A tryptophan lay at the centre of the site examined here, on a strand of the ribosomal silencing factor RsfS from an unclassified member of the Planctomycetota. Around it were aliphatic and acidic side chains of the strands, an arginine in the adjoining loop, and a helical stretch rich in aromatic residues.

The target had the sequence: MTPRQLALLAAEVCDEKKAKEIIVLDVRKITTISDYFIVCSTTNERQARAIAEGMRMRMKELGRREMGVEGIEDARWVLQDFGDIVLHIFHESQREFYDIEGLWADAKQVRWKKASKKS

The starting binder, a nanobody of 123 residues, was: QVQLVESGGGLVQAGGSLRLSCAASGATFRISTVTWFRQAPGKEREFVAAVYGRLGITTYLPSVKGRFTISRDNAKNTVYLQMSSLKPEDTAVYYCGGAPSPAVREPSDADYWGQGTQVTVSS

This is the structural model for those sequences.
């Protein structure tokens, strides 16, 4: 599975857990931290933990190790590192402060969502 | 416990450069995010730059972006703020704050503080 495919999978996990404002950023030209960032917003700590757990389980099924996780206790900004990709889970009240579009404004957004009609 | 000590401040002419250091000692595993704030006389502390989490994601106050660079040396438990193209409005006491999580946007979010280092930029 390529880093791009892993990033799309992460977006799907976020969507399954009803996260909002899900974006996938190609950061290969921006930073050496990883190839892709996946960013989403949550309304509560339980939702953030469910996303992180769901993502860990999906990566485990693929034989991929979670390199680290931070911020899960307060759930304001959770960083979940899988090497090739990093998942960013923000409480919605925190998202505006960090100016996500400004932080990585030069990163290309990757289309991850299948075309949806009427939903 | 954790102790943070800032150093590297001083007097510099406009257009000059300084490198600030934030050295951590003690239970340094409790710090994954280091944030620089500054406070000019009569003003509130304002965010300047941060290195968030162990991954080291960096952000900057817009007015210093391109002039200041934050970096971290894990072997020395030290975070640096390289300041260049300094302006008189950069004059302030610079503080480093440390936290165990990425979510630090205001001074109240930091668990540990240094004593500050004065930066004075003359015209």
């Amino acid at each position: 599975m390529t880093p791009r495919q892993l990033a799309l999978l992460a977006a799907e996990v976020c969507d399954e857990k009803k996260a909002k404002e899900i974006i996938v950023l190609d950061v290969r030209k921006i930073t050496t931290i990883s190839d892709y960032f996946i960013v989403c917003s949550t309304t509560n700590e339980r939702q953030a933990r469910a996303i992180a757990e769901g993502m860990r389980m999906r990566m485990k099924e693929l034989g991929r190790r979670e390199m680290g996780v931070e911020g899960i206790e307060d759930a304001r900004w959770v960083l979940q590192d899988f090497g090739d990709i990093v998942l960013h889970i923000f409480h919605e009240s925190q998202r505006e402060f960090y100016d996500i579009e400004g932080l990585w404004a030069d990163a290309k957004q990757v289309r991850w969502k299948k075309a949806s009609k009427k939903s | 416990q954790v102790q943070l000590v800032e150093s590297g401040g001083g007097l510099v002419q406009a257009g000059g450069s300084l490198r600030l250091s934030c050295a951590a000692s003690g239970a340094t595993f409790r710090i994954s995010t280091v944030t620089w704030f500054r406070q000019a006389p009569g003003k509130e502390r304002e965010f300047v730059a941060a290195v968030y989490g162990r991954l080291g994601i960096t952000t900057y106050l817009p007015s210093v972006k391109g002039r200041f660079t934050i970096s971290r040396d894990n072997a020395k438990n030290t975070v640096y703020l390289q300041m260049s193209s300094l302006k008189p409005e950069d004059t302030a006491v610079y503080y480093c704050g440390g936290a165990p999580s990425p979510a630090v946007r205001e001074p109240s979010d930091a668990d540990y503080w240094g004593q500050g280092t004065q930066v004075t930029v003359s015209s």

All structures were modelled, and every statement about binding is a prediction drawn from them rather than a measurement. Residues are numbered sequentially along each chain, not by an antibody scheme.

In the starting model, Y52, L55, I57 and T59 of the binder's CDR2 covered a largely hydrophobic surface that included the central tryptophan, W77. The binder's S32 and R54 engaged the target's E70. From CDR3, P102 rested on the strands, while A103 and D109 held the target's R76.

With I57->T and P102->V, the first design was predicted to bind far less avidly than the start. In CDR2, I57 had lain against the target's W77 and L79, whereas the smaller, more polar threonine met its L103 and W104 instead. Valine retained the proline's contacts with target residues E70, W77 and L79. Lost hydrophobic cover over the strands may explain the decline, although the substitutions were not tested separately. The starting binder remained the current lead.

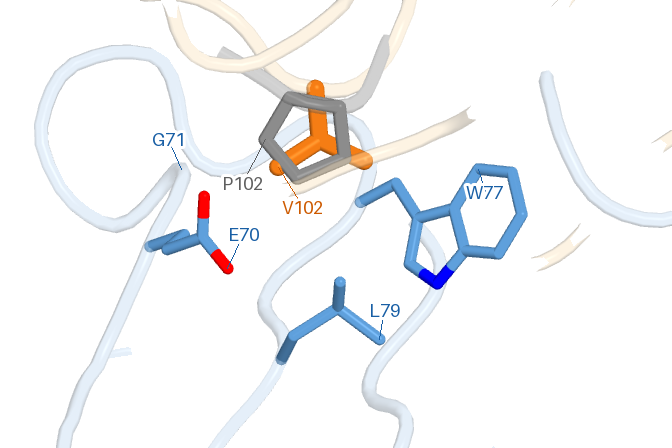
The P102->V substitution, with the old side chain in gray, the new one in orange, and target residues E70, G71, W77 and L79 in blue. Only one of the repeated predictions is pictured each time, with dashes for its possible hydrogen bonds; the text counts only contacts that most of the models share.

When P102->L was examined alone, the computed result was a gain in binding over the current lead. Leucine touched the same target residues as proline, E70, W77 and L79, but its longer, more flexible side chain plausibly fitted that surface more closely. The binder's L55 took over from I57 against the target's L79, and S101 gave up a hydrogen bond to the target's D74. This design became the current lead.

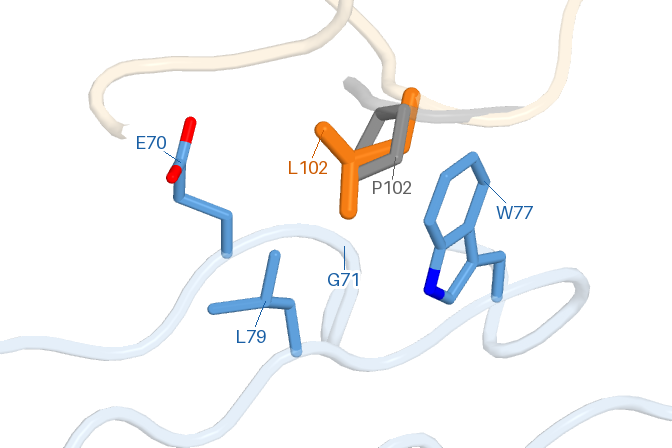
The P102->L substitution beside target residues E70, G71, W77 and L79.

Should the binder carry Y52->H, A103->G and R105->T, its affinity was expected to fall. Histidine preserved the tyrosine's contacts with the target's W77 and Y98, and threonine lay against its F97 and Y98. The clearest loss was at binder position 103, where alanine had both rested on the target's R76 and made a backbone hydrogen bond to it. Glycine only grazed the surface, perhaps because it loosened CDR3. None of these substitutions was retained.

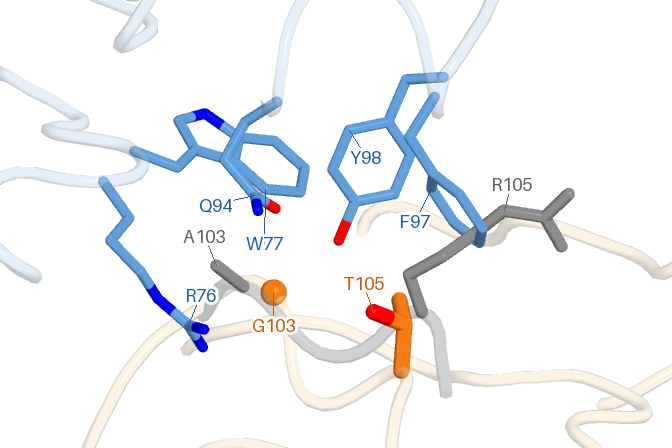
The A103->G and R105->T substitutions with target residues R76, W77, Q94, F97 and Y98.

Modelled binding after Y52->H and G53->S was better than that of the current lead. Here the histidine formed a hydrogen bond to the target's E70 in place of the tyrosine's packing against W77 and Y98, while the serine found no stable partner. Neighbouring contacts shifted: the framework residue F47 reached the target's Y98, and the binder's I57 and T59 met the target's F37 and W77, respectively. The gain may therefore have come from a reseating of CDR2, and both substitutions were carried forward.

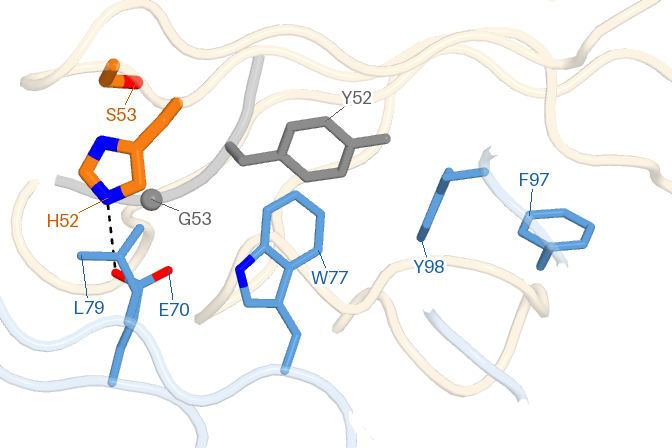
The Y52->H and G53->S substitutions with target residues E70, W77, L79, F97 and Y98.

The predicted effect of T58->I with D109->E was strongly unfavorable. T58 in CDR2 had only brushed the target's L103, whereas D109 in CDR3 had formed a salt bridge with its R76. Glutamate keeps the charge but extends it by a methylene group, which might have disturbed that pairing. The complex could not be modelled reliably, however, so the cause remained open, and the design was set aside.

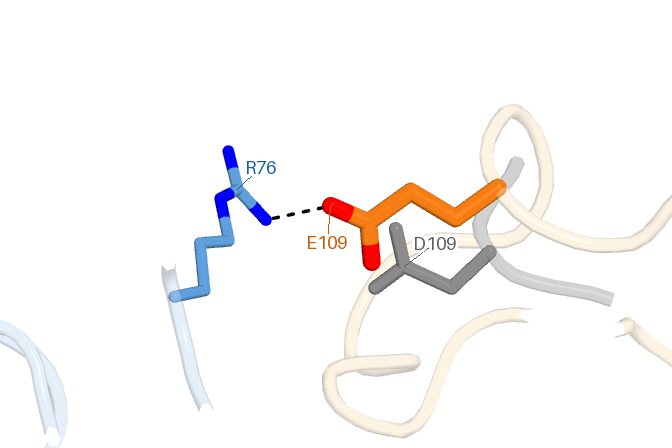
The D109->E substitution and target residue R76.

The binder with L55->F was expected to bind less avidly than the current lead. Leucine at this CDR2 position had touched the target's L79, and the larger ring extended to I33 and D81 as well. Elsewhere, the hydrogen bond to the target's E70 passed from H52 to S53, and the binder's F47 and I57 lost their recently gained contacts. Accommodating the ring in this version of the loop may have cost more than it returned, and leucine stayed.

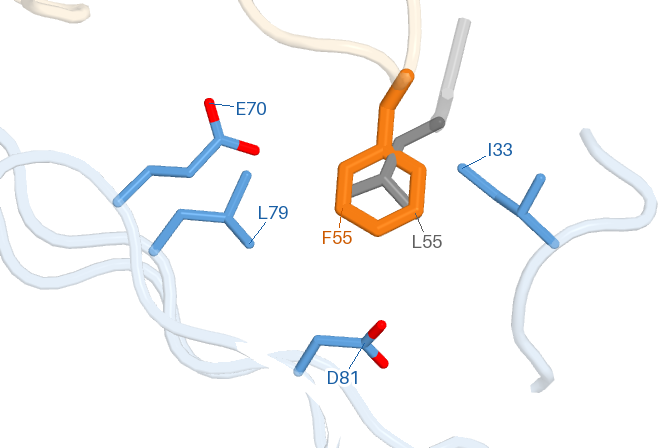
The L55->F substitution among target residues I33, E70, L79 and D81.

With S53->G, L55->F and R105->D together, the model suggested that the binder might well bind more avidly. In CDR3, R105 had touched the target's F97 and hydrogen-bonded to the backbone of its S93. Aspartate instead formed a salt bridge with the target's R76 and a hydrogen bond to Q94, while lying against F97 and Y98. In CDR2, F55 again covered the target's I33, L79 and D81, H52 returned to its W77 and Y98, and R54 recovered a backbone hydrogen bond to its E70.

Since phenylalanine alone had been unfavorable, the gain presumably depended on the restored glycine, the aspartate or both. An acid near the target's R76 is chemically attractive, and glycine may have given CDR2 room to adjust. All three substitutions passed into the current lead.

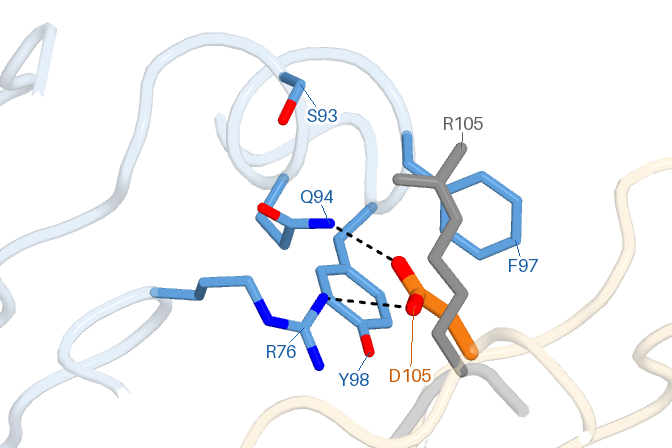
The R105->D substitution with target residues R76, S93, Q94, F97 and Y98.

For the design bearing T59->A and D105->T, the computed result was a large loss of binding. Threonine at position 105 kept the hydrogen bond to the target's Q94 but, being neutral, could not form the salt bridge to R76. Alanine at position 59 met the target's F97 and Y98 rather than Y98 and L103, and the binder's R54 let go of the target's E70. Either substitution could have contributed, and neither was kept.

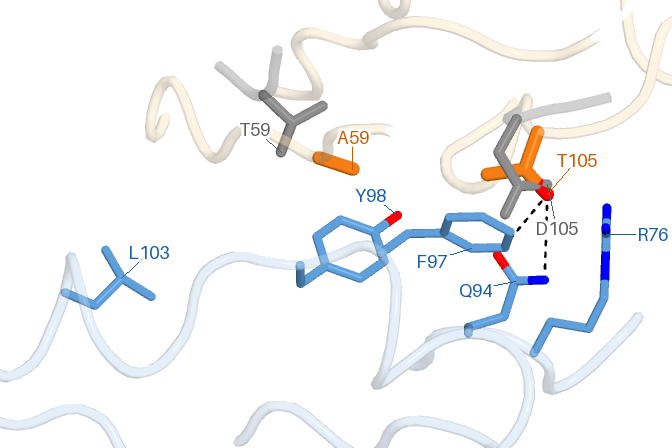
The D105->T and T59->A substitutions with target residues R76, Q94, F97, Y98 and L103.

If the binder carried R54->Y and T59->D, its affinity was predicted to fall steeply. R54 had lain along the target's G68 and E70, and T59 against its Y98 and L103. The pair removed a positive charge near an acidic residue and introduced a negative one beside hydrophobic side chains. Both are plausible penalties, but no dependable bound structure emerged to distinguish them, and the current lead stood.

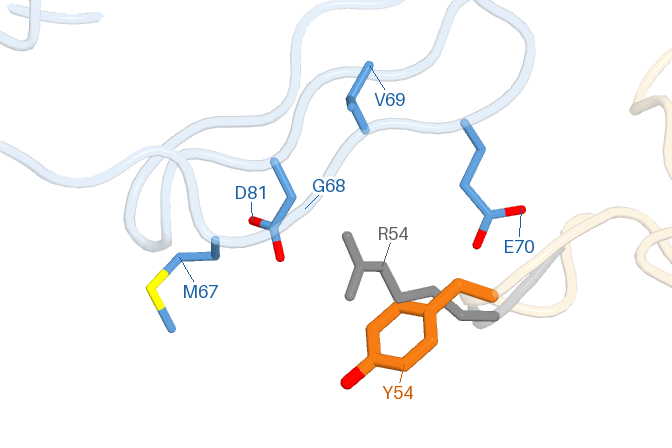
The R54->Y substitution with target residues M67, G68, V69, E70 and D81.

Predicted binding after F55->L, L102->P and D105->I was far worse than that of the current lead. Isoleucine still rested on the target's F97 and Y98 but offered no polar group to R76 or Q94. Leucine at position 55 touched the target's I33 and V86, leaving L79 and D81. With proline back at position 102, the binder's S101 regained its hydrogen bond to the target's D74, while V104 lost its backbone bond to the target's Y98. The loss could not be assigned to one substitution, and all were discarded.

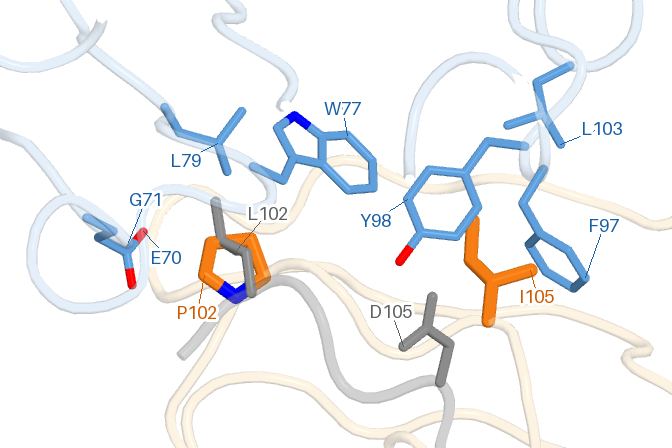
The L102->P and D105->I substitutions with target residues E70, G71, W77, L79, F97, Y98 and L103.

The combination of R54->V and D105->W had a markedly unfavorable effect on computed binding. Valine preserved the backbone hydrogen bond to the target's E70, as a main-chain interaction allows. Tryptophan spread over the target's W77, Y98 and I100 and still bonded to Q94, but the salt bridge disappeared, and the binder's F47, H52 and T59 lost contacts on the aromatic helix. The bulky ring may have crowded these neighbours away. The design was not adopted.

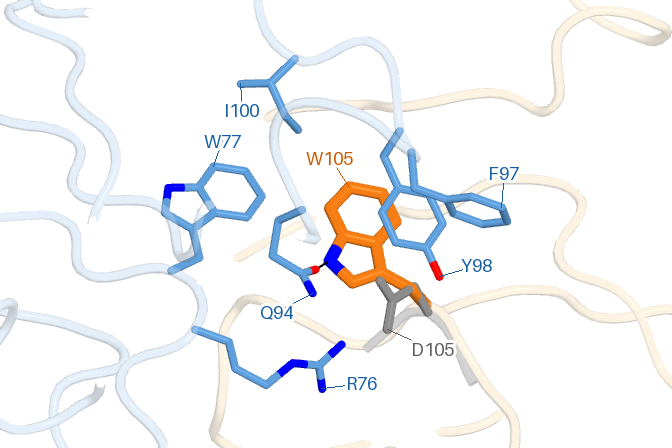
The D105->W substitution among target residues R76, W77, Q94, F97, Y98 and I100.

The binder with F55->I alone was predicted to bind less avidly than the current lead. Isoleucine kept the target's I33 and L79 as partners and exchanged D81 for V86, with no changes elsewhere. In this setting a flat ring apparently suited the patch better than a branched aliphatic chain, although such similar contacts explained little. Phenylalanine was retained.

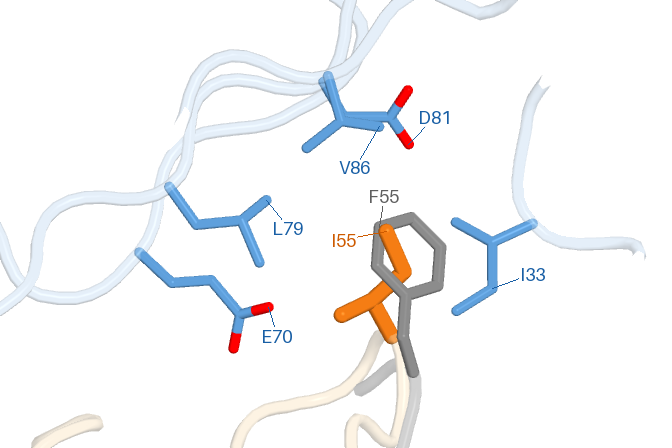
The F55->I substitution with target residues I33, E70, L79, D81 and V86.

With R54->Q, F55->K and L102->H, the binder was modelled as binding much as before. Glutamine maintained the backbone hydrogen bond to the target's E70, and histidine occupied the leucine's place on E70, W77 and L79. Lysine at position 55 lay against the target's L79 and formed a salt bridge with D81, while the binder's I57 moved onto the target's I33, F37 and L79. The new charge pair may have offset the loss of the ring. Without a net gain, the current lead was unchanged.

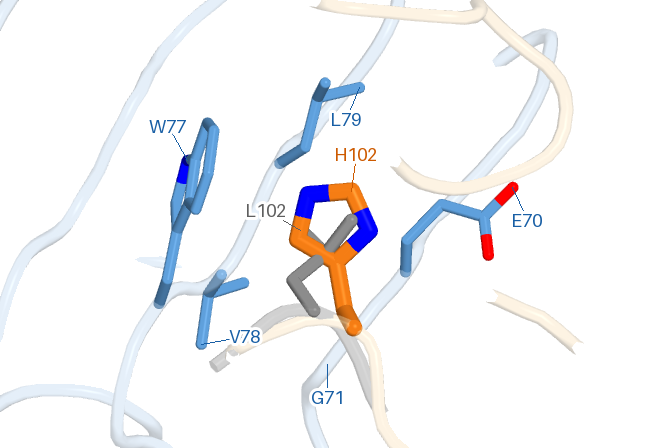
The L102->H substitution beside target residues E70, G71, W77, V78 and L79.

When L102->K was examined by itself, the result was a large predicted loss relative to the current lead. Lysine formed a salt bridge with the target's E70 and still touched W77 and L79, but the binder's V104 lost its backbone hydrogen bond to the target's Y98. A charge held against hydrophobic residues must shed water, and the salt bridge probably failed to repay that cost or the disturbance to CDR3. Leucine remained.

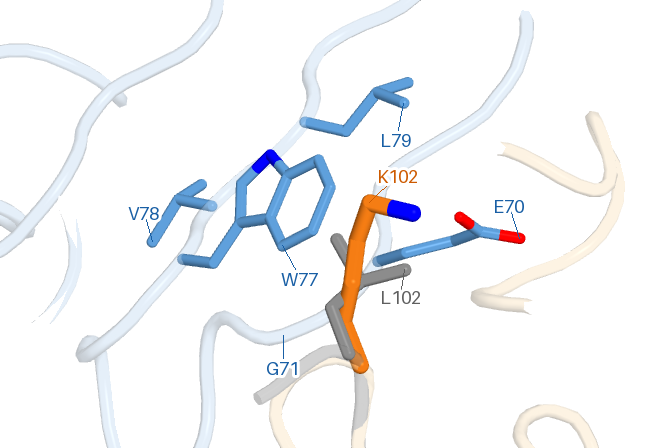
The L102->K substitution beside target residues E70, G71, W77, V78 and L79.

Should the binder carry A99->G, L102->P and S108->E, its affinity was expected to drop sharply. Positions 99 and 108 of CDR3 had no lasting contact with the target before or after substitution, although they could have influenced the loop's shape. Proline was again accompanied by the return of the S101 hydrogen bond to the target's D74 and the loss of the V104 bond to its Y98. This recurrence suggested a less suitable CDR3 conformation, and the design was dropped.

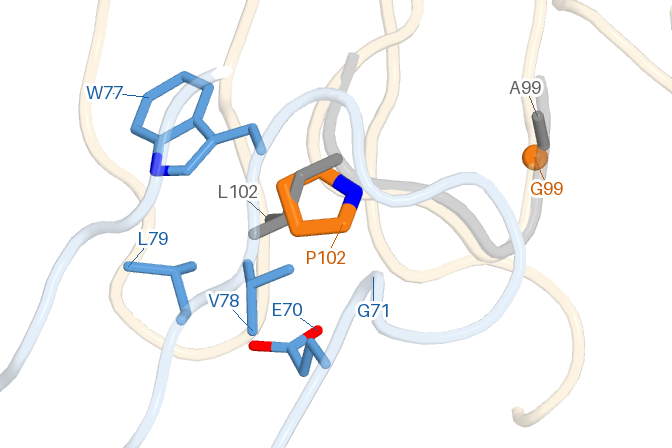
The L102->P and A99->G substitutions with target residues E70, G71, W77, V78 and L79.

Computed binding after G53->L, F55->Y and D105->N was much poorer than that of the current lead. Asparagine, nearly the same shape as aspartate, kept the contacts with the target's Q94, F97 and Y98 but lacked the salt bridge to R76. Tyrosine added a hydrogen bond to the target's D81. Leucine found no steady partner, and beside it H52 left the target's W77 and Y98 for E70. Both the missing charge and a rearranged CDR2 were credible causes, and nothing was carried forward.

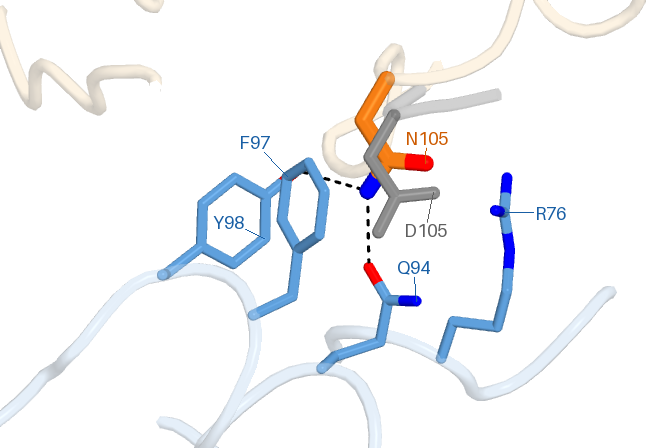
The D105->N substitution with target residues R76, Q94, F97 and Y98.

The modelled effect of S32->D, L102->F and D105->E on binding was unfavorable. Glutamate preserved the salt bridge to the target's R76 and hydrogen-bonded to Q94 and Y98, while phenylalanine met the same residues as leucine had. In CDR1, however, the new aspartate lay close to the target's E70, where like charges would repel. The decline was milder than in designs that replaced D105 with a neutral residue, consistent with a benefit from the acid, but the current lead was kept.

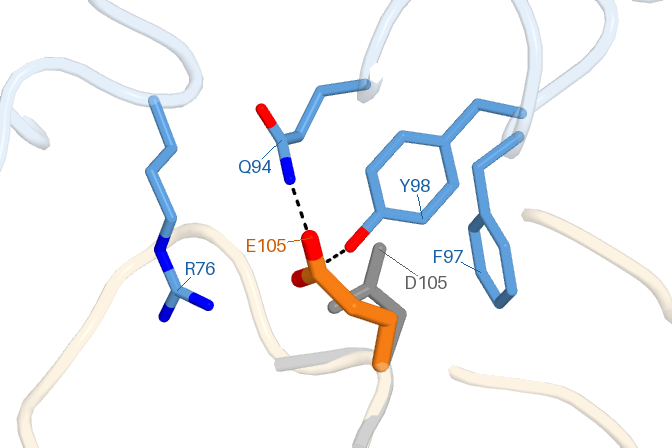
The D105->E substitution with target residues R76, Q94, F97 and Y98.

The binder with T59->V, S101->A and D105->L was expected to bind far less avidly than the current lead. Leucine lay against the target's F97 and Y98 without engaging R76 or Q94, and valine met the same aromatic pair. Alanine, like serine, scarcely reached the target's D74. The binder's L102 also lost the target's L79, and V104 its backbone bond to the target's Y98, suggesting that CDR3 sat less securely without its polar anchor. These substitutions were not retained.

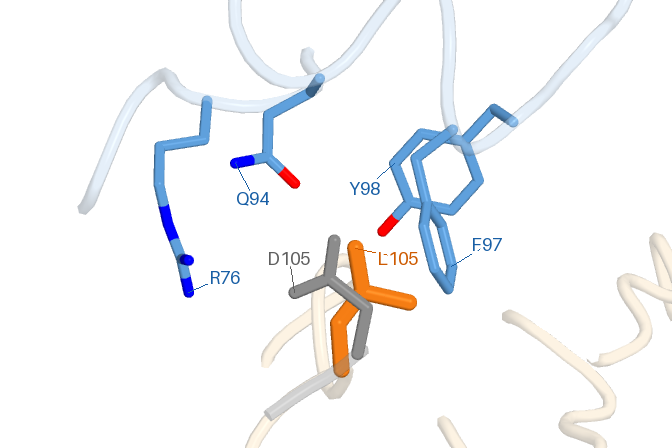
The D105->L substitution with target residues R76, Q94, F97 and Y98.

The best design overall was thus the seventh, which differed from the start by Y52->H, L55->F, P102->L and R105->D. It was predicted to bind far better than the starting nanobody, and its interface was modelled with confidence.

Its sequence was: QVQLVESGGGLVQAGGSLRLSCAASGATFRISTVTWFRQAPGKEREFVAAVHGRFGITTYLPSVKGRFTISRDNAKNTVYLQMSSLKPEDTAVYYCGGAPSLAVDEPSDADYWGQGTQVTVSS

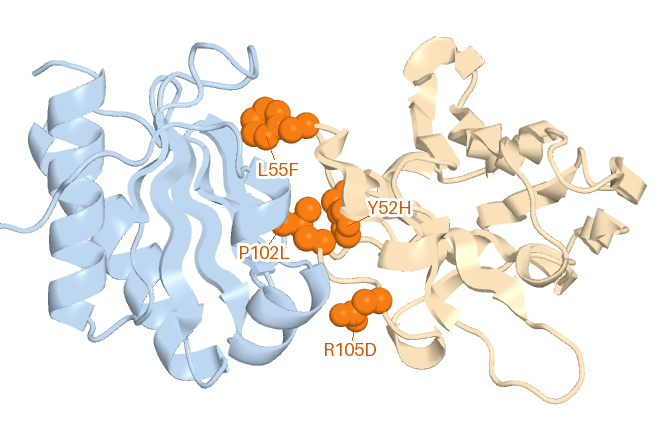
The whole final complex, with the target in pale blue, the binder in pale orange, and the side chains that differ from the start as orange spheres.

Taken together, the predictions favored a binder that covered the target's W77, L79, F97 and Y98 while pairing acids with its R76. In CDR3, this meant leucine at position 102, the only gain traced to a single substitution, and aspartates at 105 and 109, alongside backbone hydrogen bonds from A103 and V104. The case for an acid at 105 was consistent but rested on combined substitutions. In CDR2, the favored arrangement was H52, glycine at 53, a backbone bond from position 54 to the target's E70, and I57 and T59 against the hydrophobic surface. Position 55 depended on its surroundings: phenylalanine was preferred to isoleucine in the best design, lost to leucine in an earlier one, and could give way to lysine when other residues changed with it.

The predictions disfavored lysine or proline at binder position 102, as well as designs that neutralized D105, put glycine at 103, or placed an acid at 32 or 59. An added salt bridge or a larger side chain was not sufficient in itself, particularly where it came at the expense of the loops' existing contacts.